# Mutations in a nanobody modelled against a GST N-terminal domain-containing protein

The target was a GST N-terminal domain-containing protein from Alphaproteobacteria.

Target sequence: MKSKPAITLYHSPGSRAFTAYWLLEELGVPFQVTNVDIRKGDQKKKEYLKLNPSGKVPTITDGKVVVSENPAICIYLADRYGYGGLAPKIDAAARGPYLKWMVYSTAVLDPLVSLHPKHIDLPGAETGFGGFDDMVEVLSKTLRGRKYLLGDKFSAADIMLGSTISAALRRKALPDLPVLVDYNGRLSARAAYHRAADATWPEWLFA

Starting nanobody, numbered sequentially along its chain: DVQLQASGGGSVQAGGSLRLSCVASQNFSLFLGMGWYRQVPGSQRERVALIGFARIKYAGSVEGRFTISRDNAKNSIYLQMNNLKPEDSAVYYCRAVAYKDYWGQGTQVTVSS

Modelled complex:
Amino acid sequence: MKSKPAITLYHSPGSRAFTAYWLLEELGVPFQVTNVDIRKGDQKKKEYLKLNPSGKVPTITDGKVVVSENPAICIYLADRYGYGGLAPKIDAAARGPYLKWMVYSTAVLDPLVSLHPKHIDLPGAETGFGGFDDMVEVLSKTLRGRKYLLGDKFSAADIMLGSTISAALRRKALPDLPVLVDYNGRLSARAAYHRAADATWPEWLFA
Amino acid sequence: DVQLQASGGGSVQAGGSLRLSCVASQNFSLFLGMGWYRQVPGSQRERVALIGFARIKYAGSVEGRFTISRDNAKNSIYLQMNNLKPEDSAVYYCRAVAYKDYWGQGTQVTVSS
């Protein structure tokens, strides 16, 4: 047997682990996958909780380093394996906006697309994520006239935010605005996106 | 919301070929995957072929004889059915999986001995 890759992705098909899977495919680094079947509650078993006390996927290990939370995983991997490429360098003008979008995806976009379709609209001044319509306007204005979030260059921010937009559009949790649909079309046309989507295929939905 | 239109069915003799088409009213990138299913009256629909972006799966009874493919530009999937047998006779339905199941209206395939 050949040497084991340093990176292990703990994932479950049909979960938010797609984001980390897609990033690893875009980086082109060797990794292995361990399935943590969230439908069976495997993420709450003692062995997994030792790795990730929150009992959620994804989690990665890179040698002895353990990282959970999708934005942290993406920042870690892109900096370590894609610095100056998928991750803008620390002193680049794009670094600030890059980090903003990494956080925005889970702090603003994800909560709003999860709550709004269930008719749960908290007062915007009482939350850090604000209102649904404001978020849609921010996305629309940012992407108008742009290929990617940071301009012409694809980055890990597009992977982090784009994976949430893809899932939200599929669920009808975001409006089918041309700017969002076109952006998703550009992202989902990537070969690495295809490999990740096929690899994280939730088989039970196709029975 | 999403509409799927299946076509290409017909009658053929055993050993013949048919090609089924399914056109979606929405961009395929918004689906988790698509597939073909078939049903004989009084039976459950059975899965025939599934396609993701590139990943493909076939039922054992059709493997080697049927080929599923997709054309993203035309929002279409196809099922090329070769060496057809009488037991392949059924109504064939295309399916798209997203936040819910979308089904086409079906197209009849009849294979005579």

Every structure and binding outcome described here was predicted computationally rather than measured.

## Valine in place of Ile51 and phenylalanine in place of Tyr99

These two mutations, when placed in the starting design, seemed inconsequential for predicted binding and were not kept. Binder position 51 only grazed target Trp201 with either side chain. In CDR3, Tyr99 had rested against target Arg170, Arg171 and Lys172, whereas phenylalanine, lacking the hydroxyl, retained only Arg171.

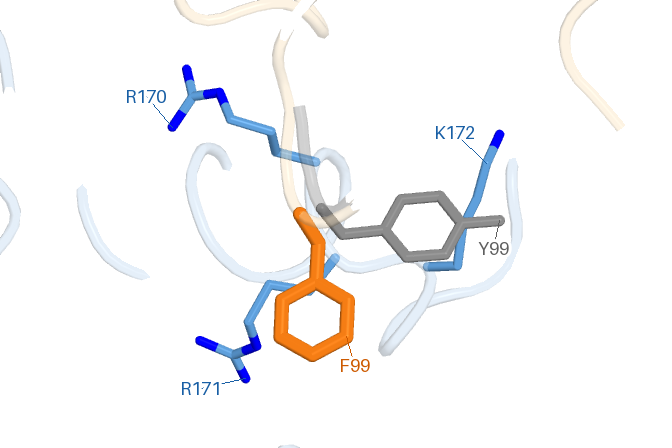
Phenylalanine (orange) in place of Tyr99 (gray), with target Arg170, Arg171 and Lys172 (blue). Each close-up shows one of several predicted models, with close polar atoms joined by dashes; the text counts only contacts that most of the models share.

## Glutamate in place of Gly33

Under this mutation, predicted affinity fell sharply, and the starting design remained the running best. Gly33 in CDR1 had lain at the edge of target Phe206. Glutamate reached target Leu205, but binder Leu50 lost target Trp201 and binder Val97 lost target Phe206. Although other contacts formed, a charged side chain probably suited this hydrophobic patch poorly.

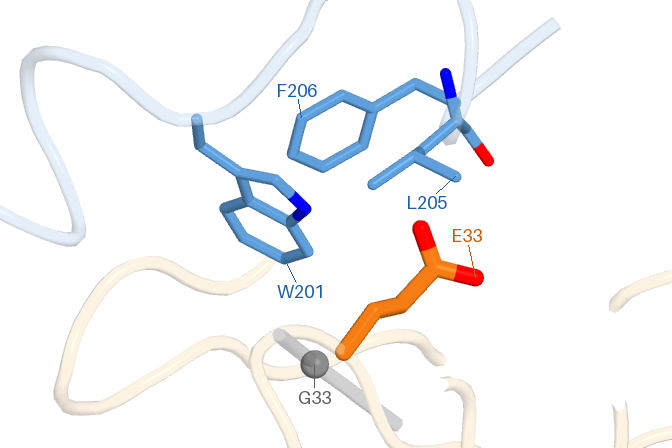
Glutamate in place of Gly33, with target Trp201, Leu205 and Phe206.

## Serine in place of Asp101

After this mutation, predicted affinity was higher, and the candidate became the running best. Both residues at this CDR3 position merely brushed target Leu205, so the contacts did not explain the gain. Removing a negative charge near the target's hydrophobic, acidic tail may have helped.

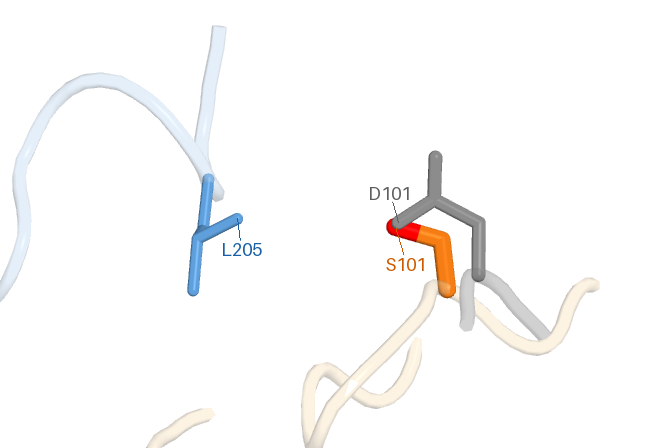
Serine in place of Asp101, with target Leu205.

## Asparagine in place of Leu32

The modelled interface with asparagine in place of Leu32 was likely as good as that of the running best, and leucine stayed. This CDR1 position exchanged packing against target Arg170 for packing against target Phe206, and one contact perhaps compensated for the other.

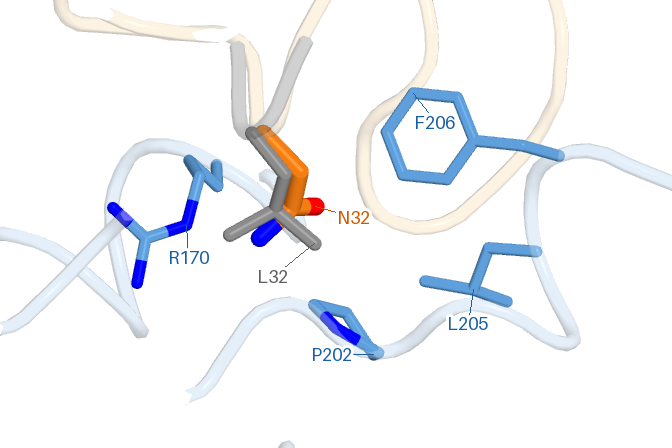
Asparagine in place of Leu32, with target Arg170, Pro202, Leu205 and Phe206.

## Glutamine, tyrosine, glutamate and threonine in place of Ser29, Gly33, Gly52 and Arg55

With these four mutations, the binder's predicted hold loosened, and the candidate was set aside. The binder shifted, its Gln29 meeting target Val181 and Gly185 and its Tyr33 meeting target Glu203 and Phe206. Binder Arg55 had hydrogen-bonded to target Asp198 and formed a salt bridge with target Glu203. Threonine did neither, while binder Glu52 brought a like charge close to Asp198. Making CDR2 more negative plausibly hurt, although no mutation was isolated.

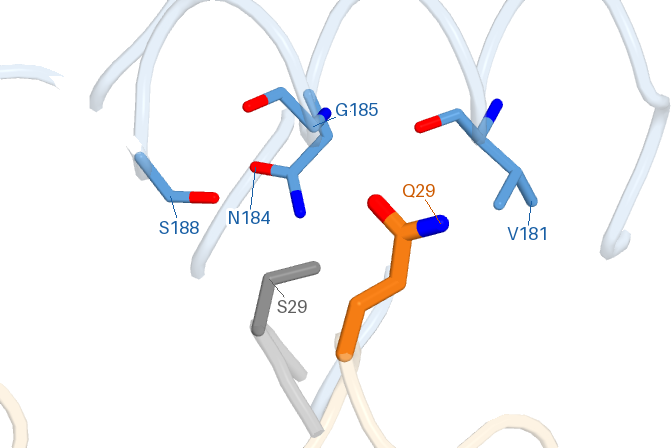
Glutamine in place of Ser29, with target Val181, Asn184, Gly185 and Ser188.

## Methionine, glycine, phenylalanine and leucine in place of Val97, Ala98, Tyr99 and Tyr102

Placed in the running best, these CDR3 mutations appeared unfavorable to predicted binding and were dropped. Binder Met97 preserved valine's contacts with target Leu205 and Phe206, but Gly98 gave up alanine's packing against target Arg170. Target Lys172 lost its contacts with binder positions 99 and 102 and its hydrogen bond to binder Gln26. Thinner coverage of this basic stretch may have accounted for the decline.

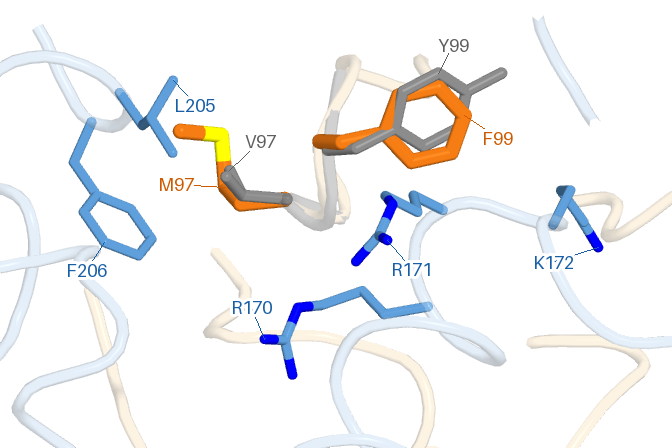
Phenylalanine in place of Tyr99 and methionine in place of Val97, with target Arg170, Arg171, Lys172, Leu205 and Phe206.

## Lysine, leucine, glycine and phenylalanine in place of Leu30, Phe31, Arg55 and Tyr99

Under these mutations, computed affinity dropped steeply, and none was retained. The candidate could not be placed reliably on the target, so its contacts were unknown. Possible causes included putting a charge where binder Leu30 had met target Leu169 and removing the binder's Arg55 from beside target Asp198 and Glu203.

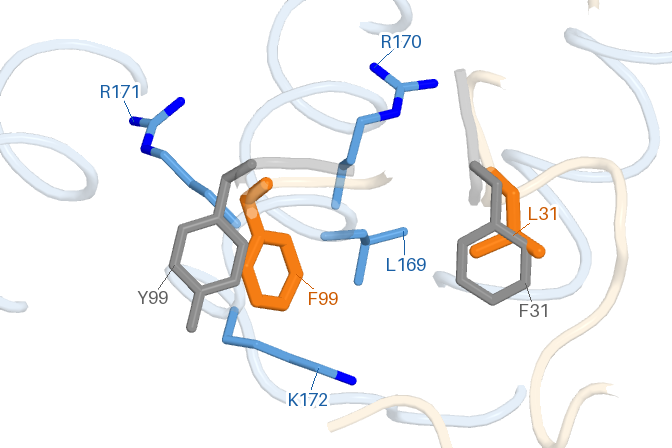
Phenylalanine in place of Tyr99 and leucine in place of Phe31, laid onto the earlier design's pose, with target Leu169, Arg170, Arg171 and Lys172.

## Arginine in place of Gly52

After this mutation, predicted affinity was about the same, and the running best stood. Where glycine had made only glancing contact, arginine formed salt bridges with target Asp198 and Glu203 and hydrogen bonds to the target backbone at Ala197, Asp198 and Trp201. However, target Trp201 lost packing from binder Leu50 and Arg55 while gaining it from Leu32, a rearrangement that may have offset the new bonds.

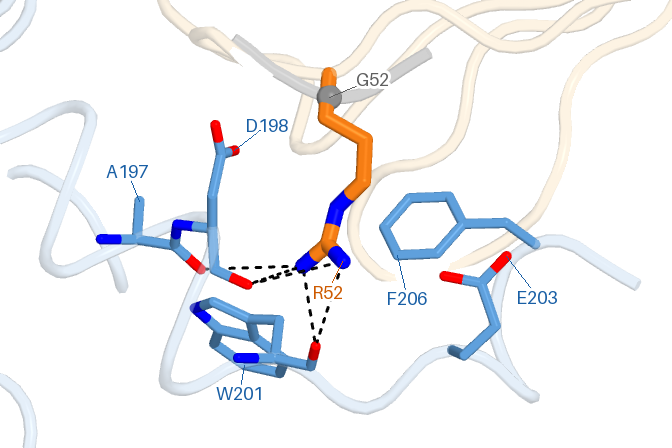
Arginine in place of Gly52, with target Ala197, Asp198, Trp201, Glu203 and Phe206.

## Glycine, alanine, threonine and alanine in place of Leu32, Leu50, Ser101 and Tyr102

The modelled interface for this combination was likely far worse than that of the running best, which was retained. Binder Leu32 had lain against target Arg170, and binder Leu50 against target Trp201 and Phe206. Their small replacements lost that packing, with Ala50 meeting target Leu205 instead, and binder positions 101 and 102 made no lasting contact. The binder also moved, perhaps because the two leucines had helped to seat it.

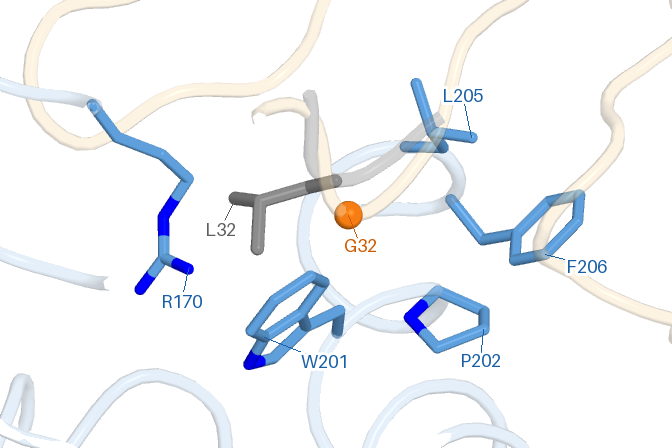
Glycine in place of Leu32, with target Arg170, Trp201, Leu205 and Phe206.

## Threonine, isoleucine, isoleucine and methionine in place of Ser29, Leu30, Phe53 and Val97

With these mutations, the predicted hold loosened greatly, and the candidate was discarded. Binder Ile30 did not reproduce leucine's contact with target Leu169. Binder Ile53 kept target His194 and Ala197 but lost Tyr193 and the backbone hydrogen bond to Asp198. Binder Ala98 also came away from target Arg170. Side-chain shape thus seemed to matter beyond hydrophobicity, though the four effects could not be separated.

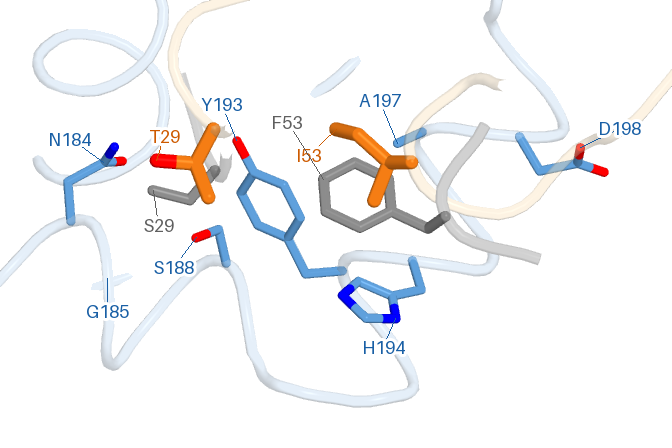
Isoleucine in place of Phe53 and threonine in place of Ser29, with target Asn184, Tyr193, His194, Ala197 and Asp198.

## Leucine, valine, phenylalanine and lysine in place of Ser29, Leu30, Leu50 and Arg95

In the running best, this set seemed unfavorable to predicted binding and was not adopted. Binder Arg95 had hydrogen-bonded to the target backbone at Leu205, Phe206 and Ala207 and leaned against Phe206. Lysine, with fewer hydrogen-bond donors, lost both Phe206 interactions. Binder Phe50 kept leucine's partners, while Leu29 and Val30 gained contacts with target Gly185 and Arg170, respectively, so the contacts offered no clear explanation.

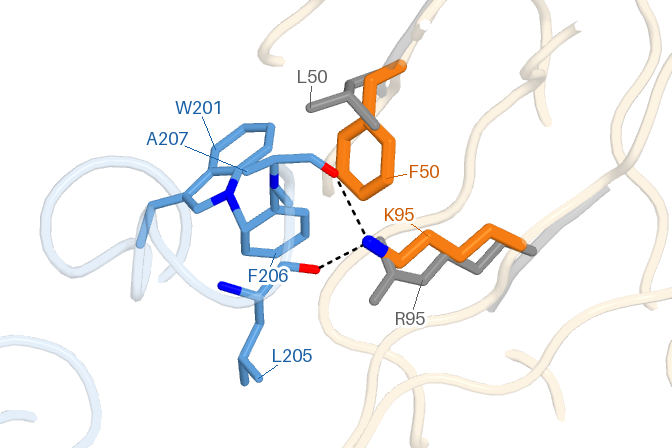
Lysine in place of Arg95 and phenylalanine in place of Leu50, with target Trp201, Leu205, Phe206 and Ala207.

## Serine in place of Ala54

Under this mutation, predicted affinity held steady, leaving the running best unchanged. Serine preserved this CDR2 position's backbone hydrogen bond to target Asp198 and added another through its hydroxyl. The new bond may only have repaid the cost of displacing water.

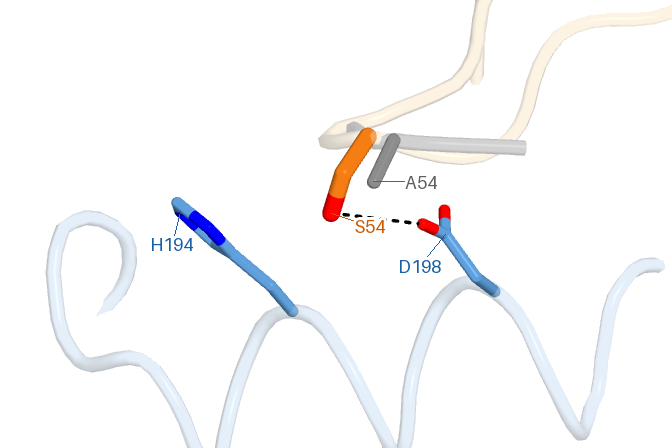
Serine in place of Ala54, with target His194 and Asp198.

## Arginine, serine, lysine and serine in place of Gly52, Ala54, Arg55 and Ala98

After these mutations, predicted affinity was higher, and all four entered the running best. Binder Arg52 again bridged target Asp198 and Glu203, while Lys55 stayed against Asp198 without the former arginine's reach to Trp201 and Glu203. Binder Ser54 hydrogen-bonded to target His194, and binder Ser98 to the backbone of target Arg170.

Arg52 and Ser54 had each been neutral alone, so the gain presumably came from the other mutations or from the combination. Lysine may, for example, have left more room for Arg52.

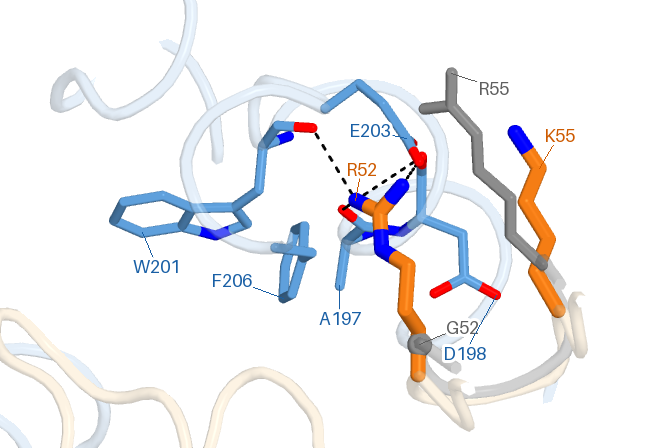
Arginine in place of Gly52 and lysine in place of Arg55, with target Asp198, Trp201, Glu203 and Phe206.

## Leucine in place of Phe28 and phenylalanine in place of Leu50

The modelled interface for this pair was likely better than that of the running best, and both were carried forward. Binder position 28 had no stable target contact before or after, and position 50 still lay against target Phe206, so the benefit may have been indirect. Binder Lys55 gained a salt bridge with target Glu203 and binder Gln26 recovered its bond to target Lys172, although binder Arg47 and Arg95 lost contacts with target Glu203 and Phe206, respectively.

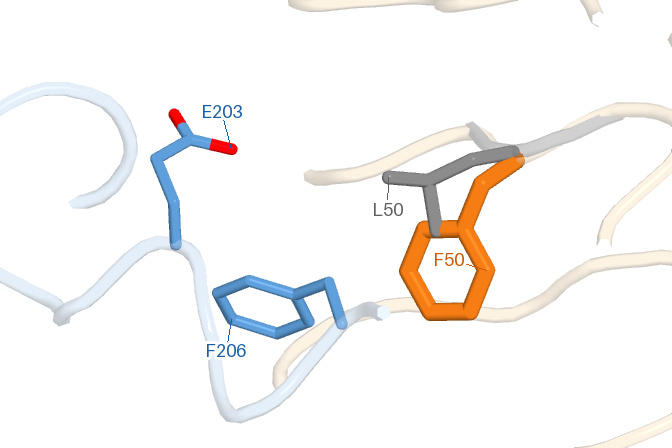
Phenylalanine in place of Leu50, with target Glu203 and Phe206.

## Threonine in place of Arg52 and arginine in place of Lys55

With these two mutations, the predicted hold loosened greatly, and both were rejected. Binder Thr52 hydrogen-bonded to target Asp198 and touched Phe206 but lacked arginine's salt bridges and bonds to the target backbone. The restored binder Arg55 did not bridge to target Glu203 as lysine had. Neither position now formed a salt bridge with the acidic patch, which probably explained the loss.

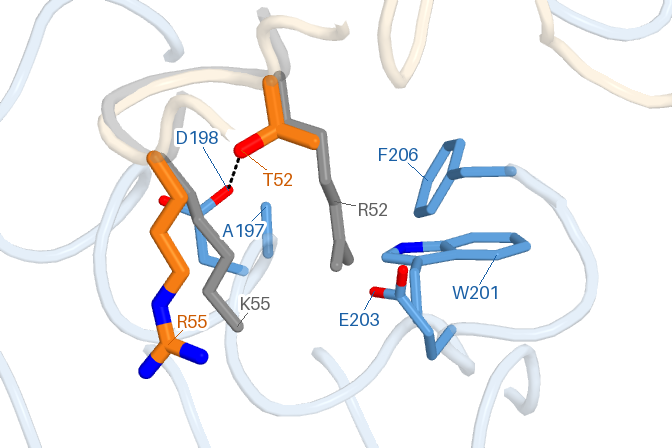
Threonine in place of Arg52 and arginine in place of Lys55, with target Ala197, Asp198, Trp201, Glu203 and Phe206.

## The final design and what the predictions favored

The overall best design carried the new residues Leu28, Phe50, Arg52, Ser54, Lys55, Ser98 and Ser101. It was predicted to bind far better than the start, with a confidently modelled interface.

Final sequence: DVQLQASGGGSVQAGGSLRLSCVASQNLSLFLGMGWYRQVPGSQRERVAFIRFSKIKYAGSVEGRFTISRDNAKNSIYLQMNNLKPEDSAVYYCRAVSYKSYWGQGTQVTVSS

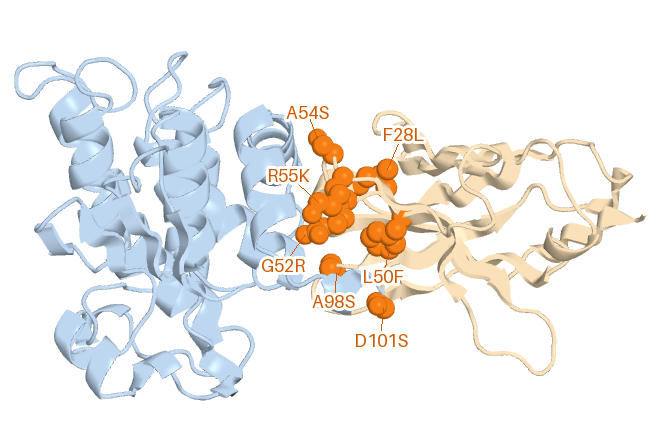
The final complex, with the target pale blue, the binder pale orange and the mutated side chains as orange spheres.

The predictions favored a positively charged CDR2, with binder Arg52, Lys55 and Lys57 facing the target's Asp198 and Glu203 patch, and an aromatic Phe53 against target Tyr193, His194 and Ala197. They also favored leucine at binder position 30 against target Leu169, and a large hydrophobic residue at position 50 against target Phe206. Binder Tyr37, Arg47 and Arg95 supplied hydrogen bonds to the target's terminal backbone, Ser98 and Tyr99 covered target Arg170 to Lys172, and serine was preferred to aspartate at binder position 101.

The clearest predicted liability was glutamate at binder position 33. Candidates that removed positive charge from CDR2, shrank binder positions 32 and 50, or replaced Leu30 or Phe53 also fared worse, although those mutations were tested only in combinations. Additional hydrogen bonds and salt bridges did not by themselves guarantee better predicted binding.